# Substitutions in a nanobody against a CHCH domain protein

The starting design is a nanobody that the prediction cannot place on its target with any certainty. That target is coiled-coil-helix-coiled-coil-helix domain-containing protein 7, from Pancrustacea. Every structure and outcome here is computed, not measured.

Target sequence: MVDEKNPCLKEQNQSFHCLTENNYNRNACAGYFENYKRCKDFWNEVRVTRRREGIQPNLPPAEEREQIKRDLLNKSRSGTL

Starting nanobody: QVQLVESGGGLVQPGGSLRLSCAASGSISSMEVVGWYRQAPGEQRESVASMRNDDVTYYADSVKGRFTISRDNAKNTVALQMNSLKPEDTAVYYCHAFRFDSDGVEDYWGQGTQVTVSS

Computed backbone of the complex, before any changes:
């Protein structure tokens, strides 16, 4: 399970792809790095919340992650957070 | 914070070899990218060689086949083997490490080591 420990593997790979396309000029890739950071911040909040609630594992299994993401985005848009 | 210290620079004749080493005060295995940049007088700093945290490497076209990046996570070091050196390789070489996740990018730079290739 390559993605089991890194819920942001897609975003990380997009950042690496940008670096390769730009001769490792990292200033050209700032938007991809920001997107990766937002992904990591999101899942860190999920981990912290689950730890506080006593839920193990703190990082949800890979198959649950898309639904958790959708549920939390809907809560954020509806103002229920 | 990670501190990076380079060593191994010096004066060498064309066709010669040098090995640069970079010692880190913190774990480099947590960095998305570790590598080497160089800057010649009057030029912009350019990437020479980089290694991802999954060991995939990048080399600038000008050094492919001559330079080899490696790392030793147990010793917390990054090395650059430079063979078949040419006068255009003359520059200050900087050890560099970064990760993507603090304020977009969190960069660490060494102070640099001079490499001079001249006949």
């Amino acid at each position: 399970m390559v993605d089991e420990k890194n819920p942001c593997l897609k975003e990380q790979n997009q950042s690496f792809h940008c670096l390769t396309e730009n001769n490792y000029n990292r200033n050209a890739c700032a938007g991809y790095f920001e997107n990766y950071k937002r992904c990591k911040d999101f899942w860190n909040e999920v981990r912290v919340t689950r730890r506080r609630e006593g839920i193990q594992p703190n990082l949800p299994p890979a198959e649950e992650r898309e639904q958790i993401k959708r549920d939390l985005l809907n809560k954020s848009r509806s103002g229920t957070l | 914070q990670v501190q990076l210290v380079e060593s191994g620079g010096g004066l060498v004749q064309p066709g010669g070899s040098l090995r640069l080493s970079c010692a880190a005060s913190g774990s480099i295995s947590s960095m998305e990218v570790v590598g080497w940049y160089r800057q010649a007088p009057g030029e912009q700093r350019e990437s020479v060689a980089s290694m991802r945290n999954d060991d995939v490497t990048y080399y600038a076209d000008s050094v492919k086949g001559r330079f080899t990046i490696s790392r030793d996570n147990a010793k917390n070091t990054v090395a650059l083997q430079m063979n078949s050196l040419k006068p255009e390789d003359t520059a200050v070489y900087y050890c560099h490490a970064f990760r993507f996740d603090s304020d977009g990018v969190e960069d660490y730079w060494g102070q640099g080591t001079q490499v001079t290739v001249s006949s």

Residues are numbered sequentially along each chain, not by an antibody scheme. All substitutions are in the nanobody, and each mutant is made from and compared with the incumbent, the best design so far.

## Asp107Tyr

What happens when tyrosine replaces this CDR3 aspartate? The mutant comes out behind in the prediction and is dropped. Neither version docks reliably, so contacts cannot explain the result.

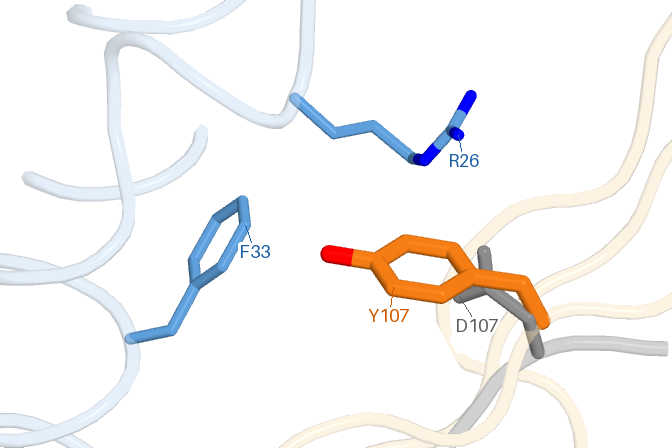
Asp107Tyr with target Arg26 and Phe33, showing the old side chain in gray, the new one in orange and target residues in blue. Here and below, any dashes link polar atoms that lie close in one sampled model; some don't hold up in repeat predictions, and the text doesn't count them.

## Arg52Met

How does neutral methionine compare with arginine in CDR2? It is predicted to destabilize the complex, so Arg52 stays. A positive charge is gone, but the placement is too uncertain to identify a partner for it.

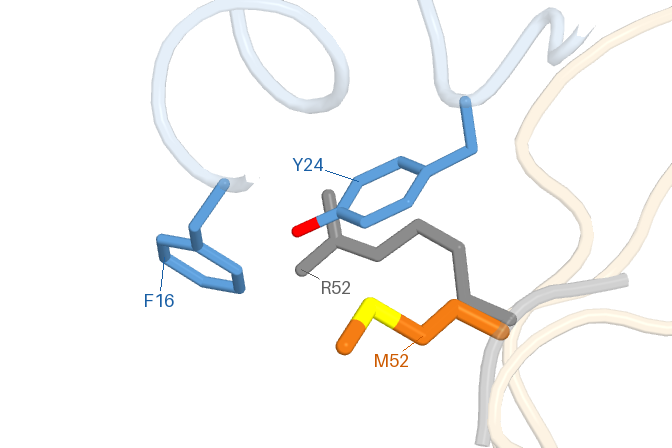
Arg52Met with target Phe16 and Tyr24, the old binder overlaid on the new pose.

## Tyr58Glu + Phe100Tyr

What comes of an acid in CDR2 and an added hydroxyl in CDR3? The pair falls behind in the prediction and is discarded. The pose remains unsettled, and neither substitution can be singled out.

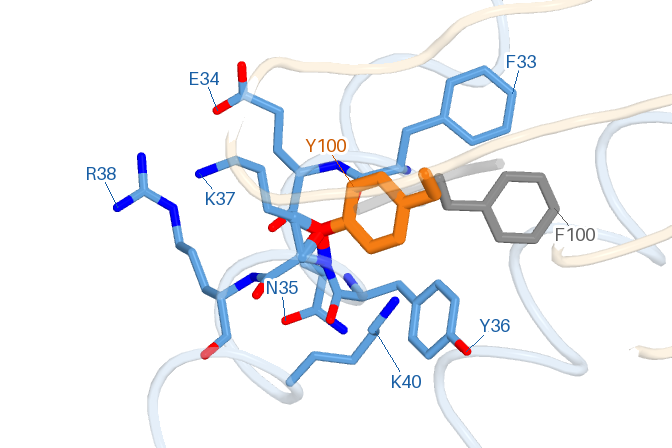
Phe100Tyr with target residues Phe33 through Arg38 and Lys40.

## Tyr58Arg

How does a positive charge fare at this CDR2 position? The prediction puts it behind, and the starting design remains the incumbent. An aromatic ring is lost, with no dependable pose to show why that might matter.

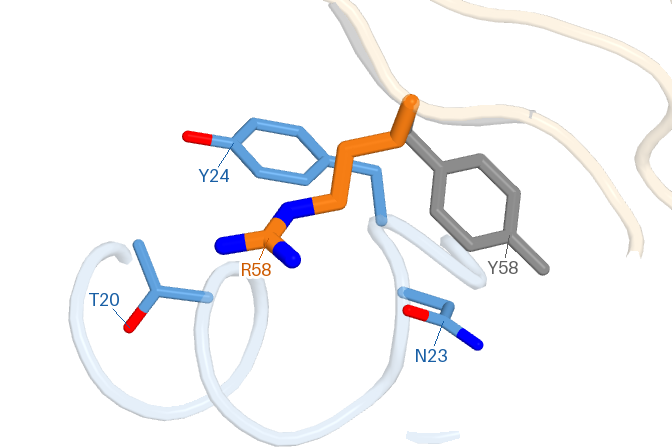
Tyr58Arg with target Thr20, Asn23 and Tyr24, the old binder overlaid on the new pose.

## Glu32Asn

What does a shorter, neutral side chain do in CDR1? The mutant comes out ahead in the prediction and becomes the incumbent. The nanobody now has a credible pose, with Asn32 against target Phe16. An amide probably suits that greasy ring better than a charged carboxylate, which is costly to strip of water.

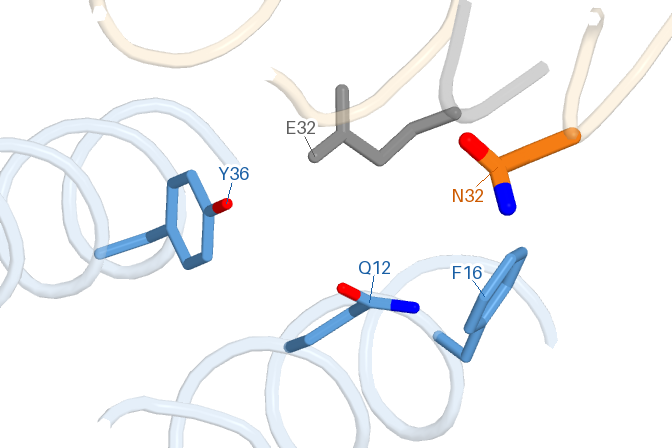
Glu32Asn with target Gln12, Phe16 and Tyr36.

## Phe100Asn

What if asparagine replaces this CDR3 phenylalanine? It is predicted to destabilize the complex greatly and is rejected. Phe100 lies against Gln12, Ser15, Phe16 and Tyr36 on the target's helices, whereas the mutant has no reliable pose. A small polar group presumably cannot cover that partly aromatic surface.

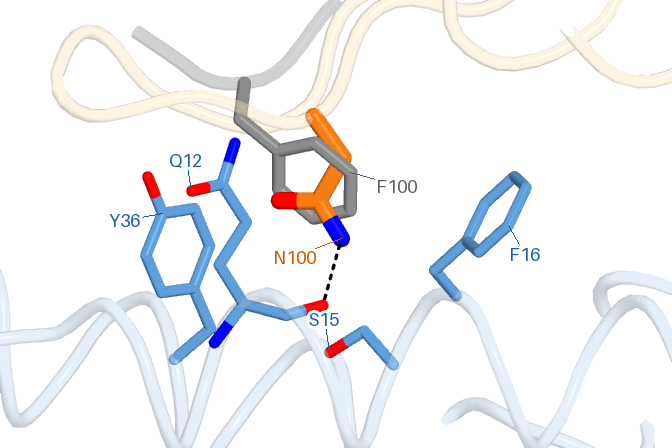
Phe100Asn with target Gln12, Ser15, Phe16 and Tyr36.

## Ser102Asp + Glu106Lys + Asp107Glu

How does this rearrangement of CDR3 charges fare? It comes out far ahead in the prediction, and all three substitutions carry forward.

Ser102 only grazes target Lys40, while Asp102 forms a salt bridge with it and a backbone hydrogen bond to target Asn44. Glu107 keeps the aspartate's salt bridge to target Arg26 and also lies along that side chain. Position 106 makes no lasting contact either way. In the framework, Tyr37 gains a hydrogen bond to the Arg26 backbone, and Trp109 settles against the same arginine. Better charge pairing is a plausible cause, though no substitution is tested alone.

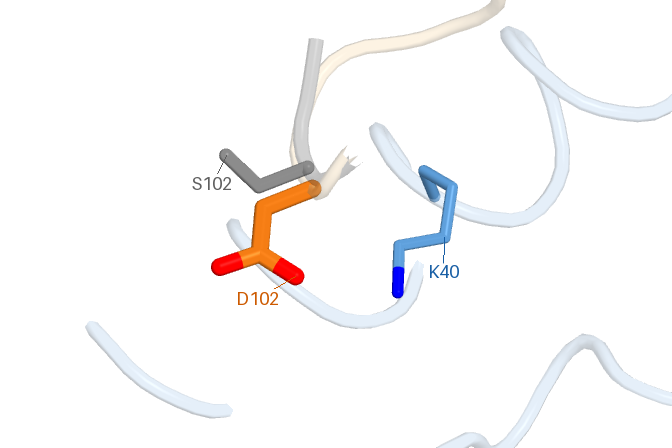
Ser102Asp with target Lys40.

## Asp101Tyr

What does an aromatic ring do at this CDR3 position? The prediction places the mutant far behind, so it is dropped. Both residues make a backbone hydrogen bond to target Tyr36, and the contacts do not explain the loss. The loop may accommodate bulk poorly here.

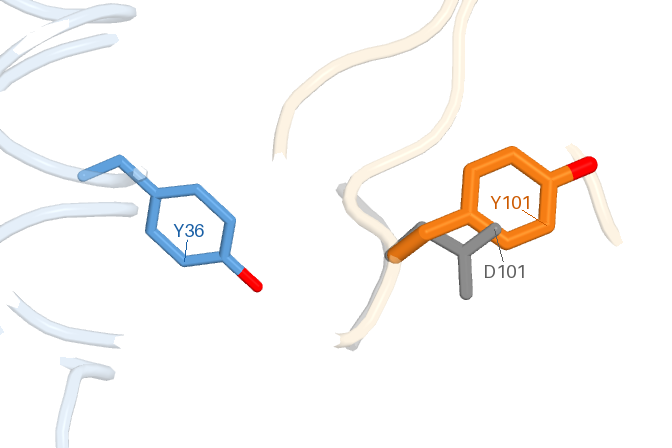
Asp101Tyr with target Tyr36.

## Val105Phe

What follows from enlarging this hydrophobic CDR3 residue? A large destabilization is predicted, and Val105 stays. Both side chains touch target Phe33, but in the mutant the nanobody's Phe98 loses target Leu19. The bigger ring may disturb the neighboring packing.

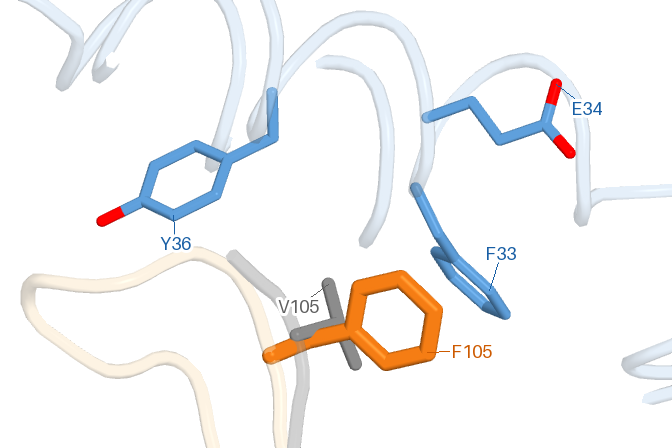
Val105Phe with target Phe33, Glu34 and Tyr36.

## Ser50Asp + Asp102Gly

What happens when CDR2 gains an acid and CDR3 loses one? The mutant lands far behind in the prediction and is discarded. In the incumbent, Ser50 rests against target Tyr24, and Asp102 engages target Lys40 and Asn44. The mutant no longer docks convincingly. A charge beside the tyrosine, the missing salt bridge, or both could be responsible.

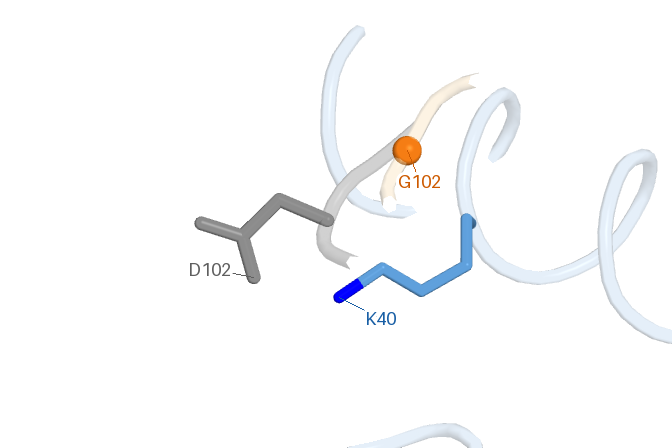
Asp102Gly with target Lys40.

## Val33Ile

What difference does an extra carbon make in CDR1? It is predicted to stabilize the complex, making this the new incumbent. Valine touches only target Tyr24, while isoleucine also reaches Phe16, probably filling space between the rings. The nanobody's His96 gains contact with target Arg26. The gain comes despite Tyr37 losing its hydrogen bond to the Arg26 backbone and Phe98 losing target Leu19.

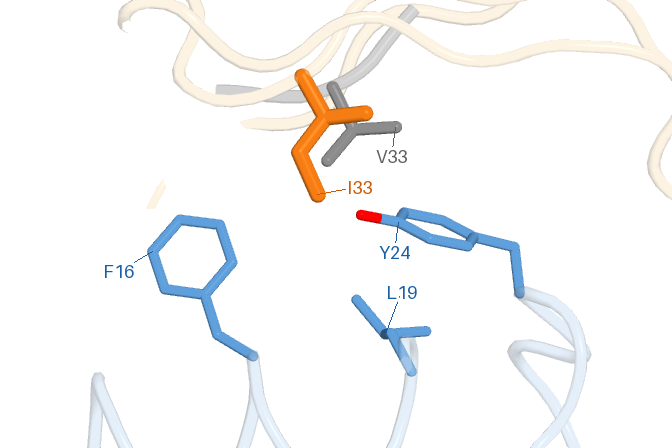
Val33Ile with target Phe16, Leu19 and Tyr24.

## Ser30Gly + Asp101Gly

How do glycines in CDR1 and CDR3 affect the design? The pair moves ahead in the prediction and is kept. Position 30 has no persistent target contact before or after, and Gly101 preserves the backbone hydrogen bond to target Tyr36. Nearby, Asn32 regains target Phe16, Phe98 regains target Leu19, and Phe100 reaches target Phe33. Added backbone freedom may let the loops settle closer, but neither glycine can be credited alone.

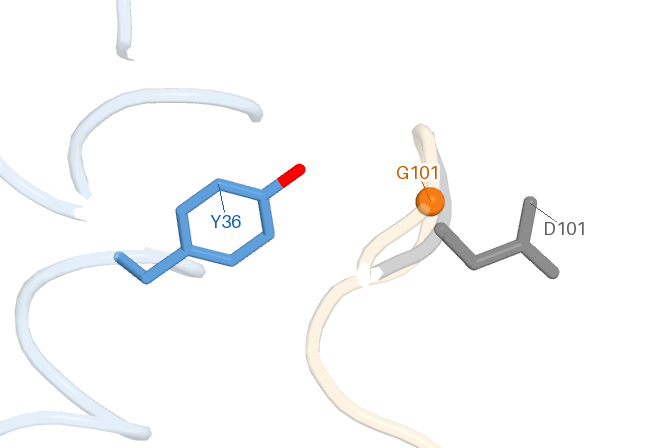
Asp101Gly with target Tyr36.

## Tyr58Ser + Phe100His + Glu107Gln

What results from these neutral polar replacements in CDR2 and CDR3? They are predicted to destabilize the complex severely, and none is retained. In the incumbent, Tyr58 covers target Asn23 and Tyr24 and hydrogen-bonds to the Asn23 backbone. Phe100 sits on the helical patch, and Glu107 pairs with target Arg26. The mutant has no trustworthy pose. Lost aromatic surface and lost charge may both contribute.

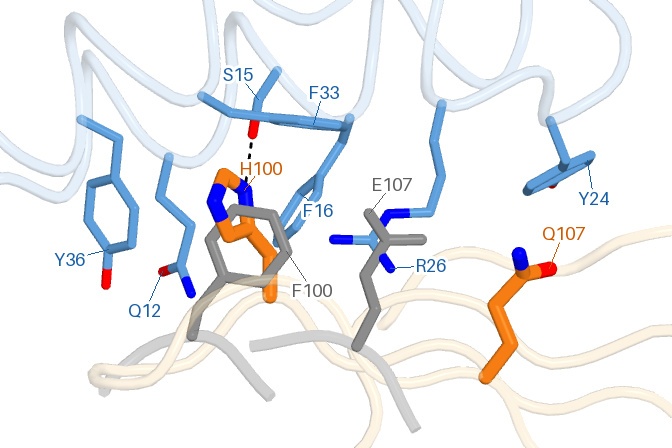
Phe100His and Glu107Gln with target Gln12, Ser15, Phe16, Tyr24, Arg26, Phe33 and Tyr36.

## Ile33Val + Asp102Ser

What if these CDR1 and CDR3 positions revert to their starting residues? The mutant comes out behind in the prediction, leaving the incumbent in place. Val33 keeps target Tyr24 but loses Phe16. Ser102 keeps the backbone hydrogen bond to target Asn44 but loses the packing and salt bridge with Lys40.

Arg52 gains target Tyr24, but Phe100 loses target Phe33 and its backbone hydrogen bond to Tyr36, and Val105 also leaves that tyrosine. This suggests that the isoleucine, the aspartate or both help seat CDR3.

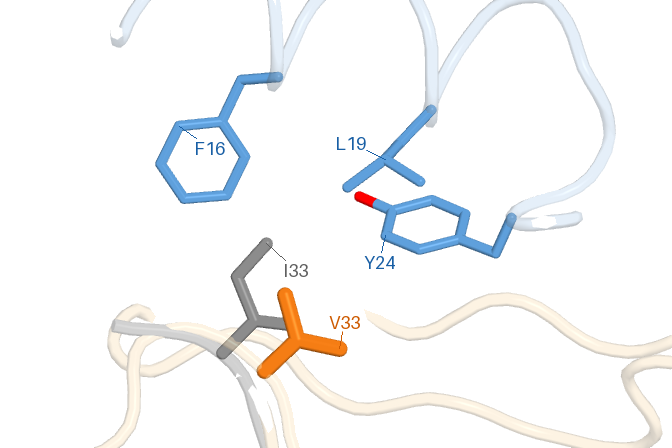
Ile33Val with target Phe16, Leu19 and Tyr24.

## Phe100Gln

How does a longer amide fare at this CDR3 position? It trails far behind in the prediction and is dropped. Gln100 hydrogen-bonds to target Ser15 and touches Tyr36, but gives up the ring's packing with Gln12, Phe16 and Phe33, and the backbone hydrogen bond to Tyr36. Elsewhere, Tyr37 loses target Arg26, Tyr58 its hydrogen bond to target Asn23, and Phe98 target Leu19. The new polar bond seems a poor exchange for broad packing.

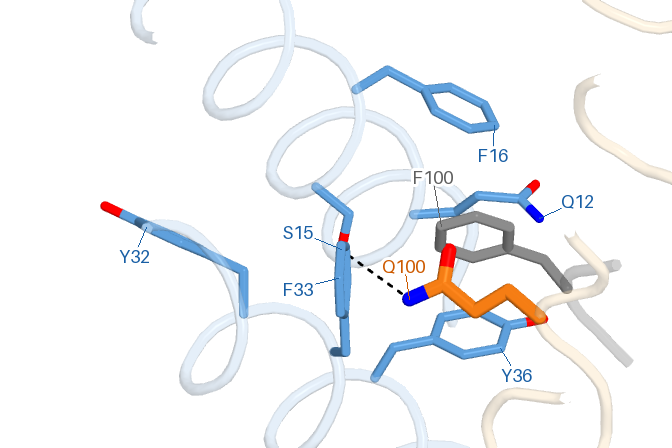
Phe100Gln with target Gln12, Ser15, Phe16, Tyr32, Phe33 and Tyr36.

## Phe98Val + Phe100Tyr

What happens when one CDR3 ring is removed and another gains a hydroxyl? The pair is predicted to destabilize the complex strongly and is rejected. Phe98 touches target Leu19, Arg26 and Phe33, while Val98 makes no consistent contact. Tyr100 keeps most of the old packing and hydrogen-bonds to target Ser15, but loses Phe33 and the backbone hydrogen bond to Tyr36. Asn32 also slips off target Phe16, and Asp102 loses its packing against target Lys40. Valine is probably too short, although the tyrosine may share the cost.

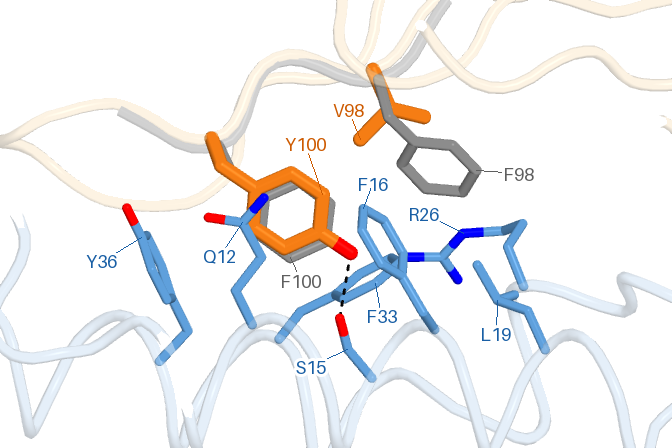
Phe98Val and Phe100Tyr with target Gln12, Ser15, Phe16, Leu19, Arg26, Phe33 and Tyr36.

## The resulting design and the target's preferences

The best design carries Ser30Gly + Glu32Asn + Val33Ile + Asp101Gly + Ser102Asp + Glu106Lys + Asp107Glu. It comes out far ahead of the start in the prediction, with a confidently modelled interface.

Final nanobody: QVQLVESGGGLVQPGGSLRLSCAASGSISGMNIVGWYRQAPGEQRESVASMRNDDVTYYADSVKGRFTISRDNAKNTVALQMNSLKPEDTAVYYCHAFRFGDDGVKEYWGQGTQVTVSS

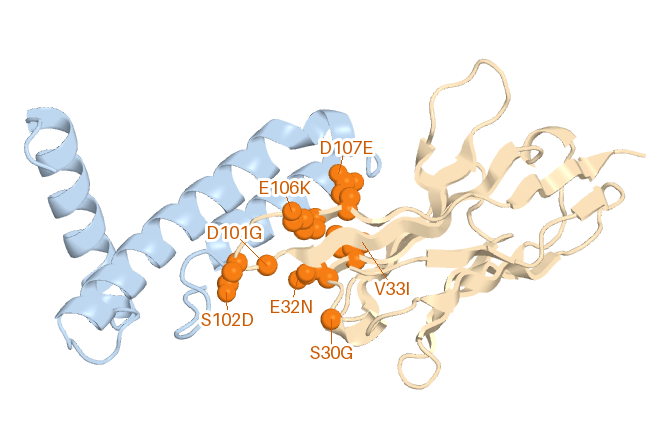
The whole final complex, with the target pale blue, the nanobody pale orange and side chains that differ from the start as orange spheres.

The predictions favor hydrophobic coverage of the target's Phe16, Leu19, Phe33 and Tyr36, supplied by nanobody Phe98 and Phe100 with compact Val105 alongside. In CDR1, they favor neutral Asn32 against target Phe16, and Ile33 spanning that ring and Tyr24. Nanobody Ser47, Ser50, Tyr37 and Tyr58 also meet the target's Asn23 and Tyr24 loop.

The favored designs place acids opposite the target's basic residues: Asp102 at Lys40, and Glu107 at Arg26, which Tyr37, His96, Phe98 and Trp109 also surround. Position 101 bonds through its backbone and appears to need no side chain.

The predictions disfavor polar amides at nanobody position 100 and aromatic bulk at 101 or 105. Every mutant that replaces Arg52, Tyr58 or Phe98, or removes the acid at 102 or 107, also falls behind, although many of these substitutions are tested only in combination or without a reliable pose.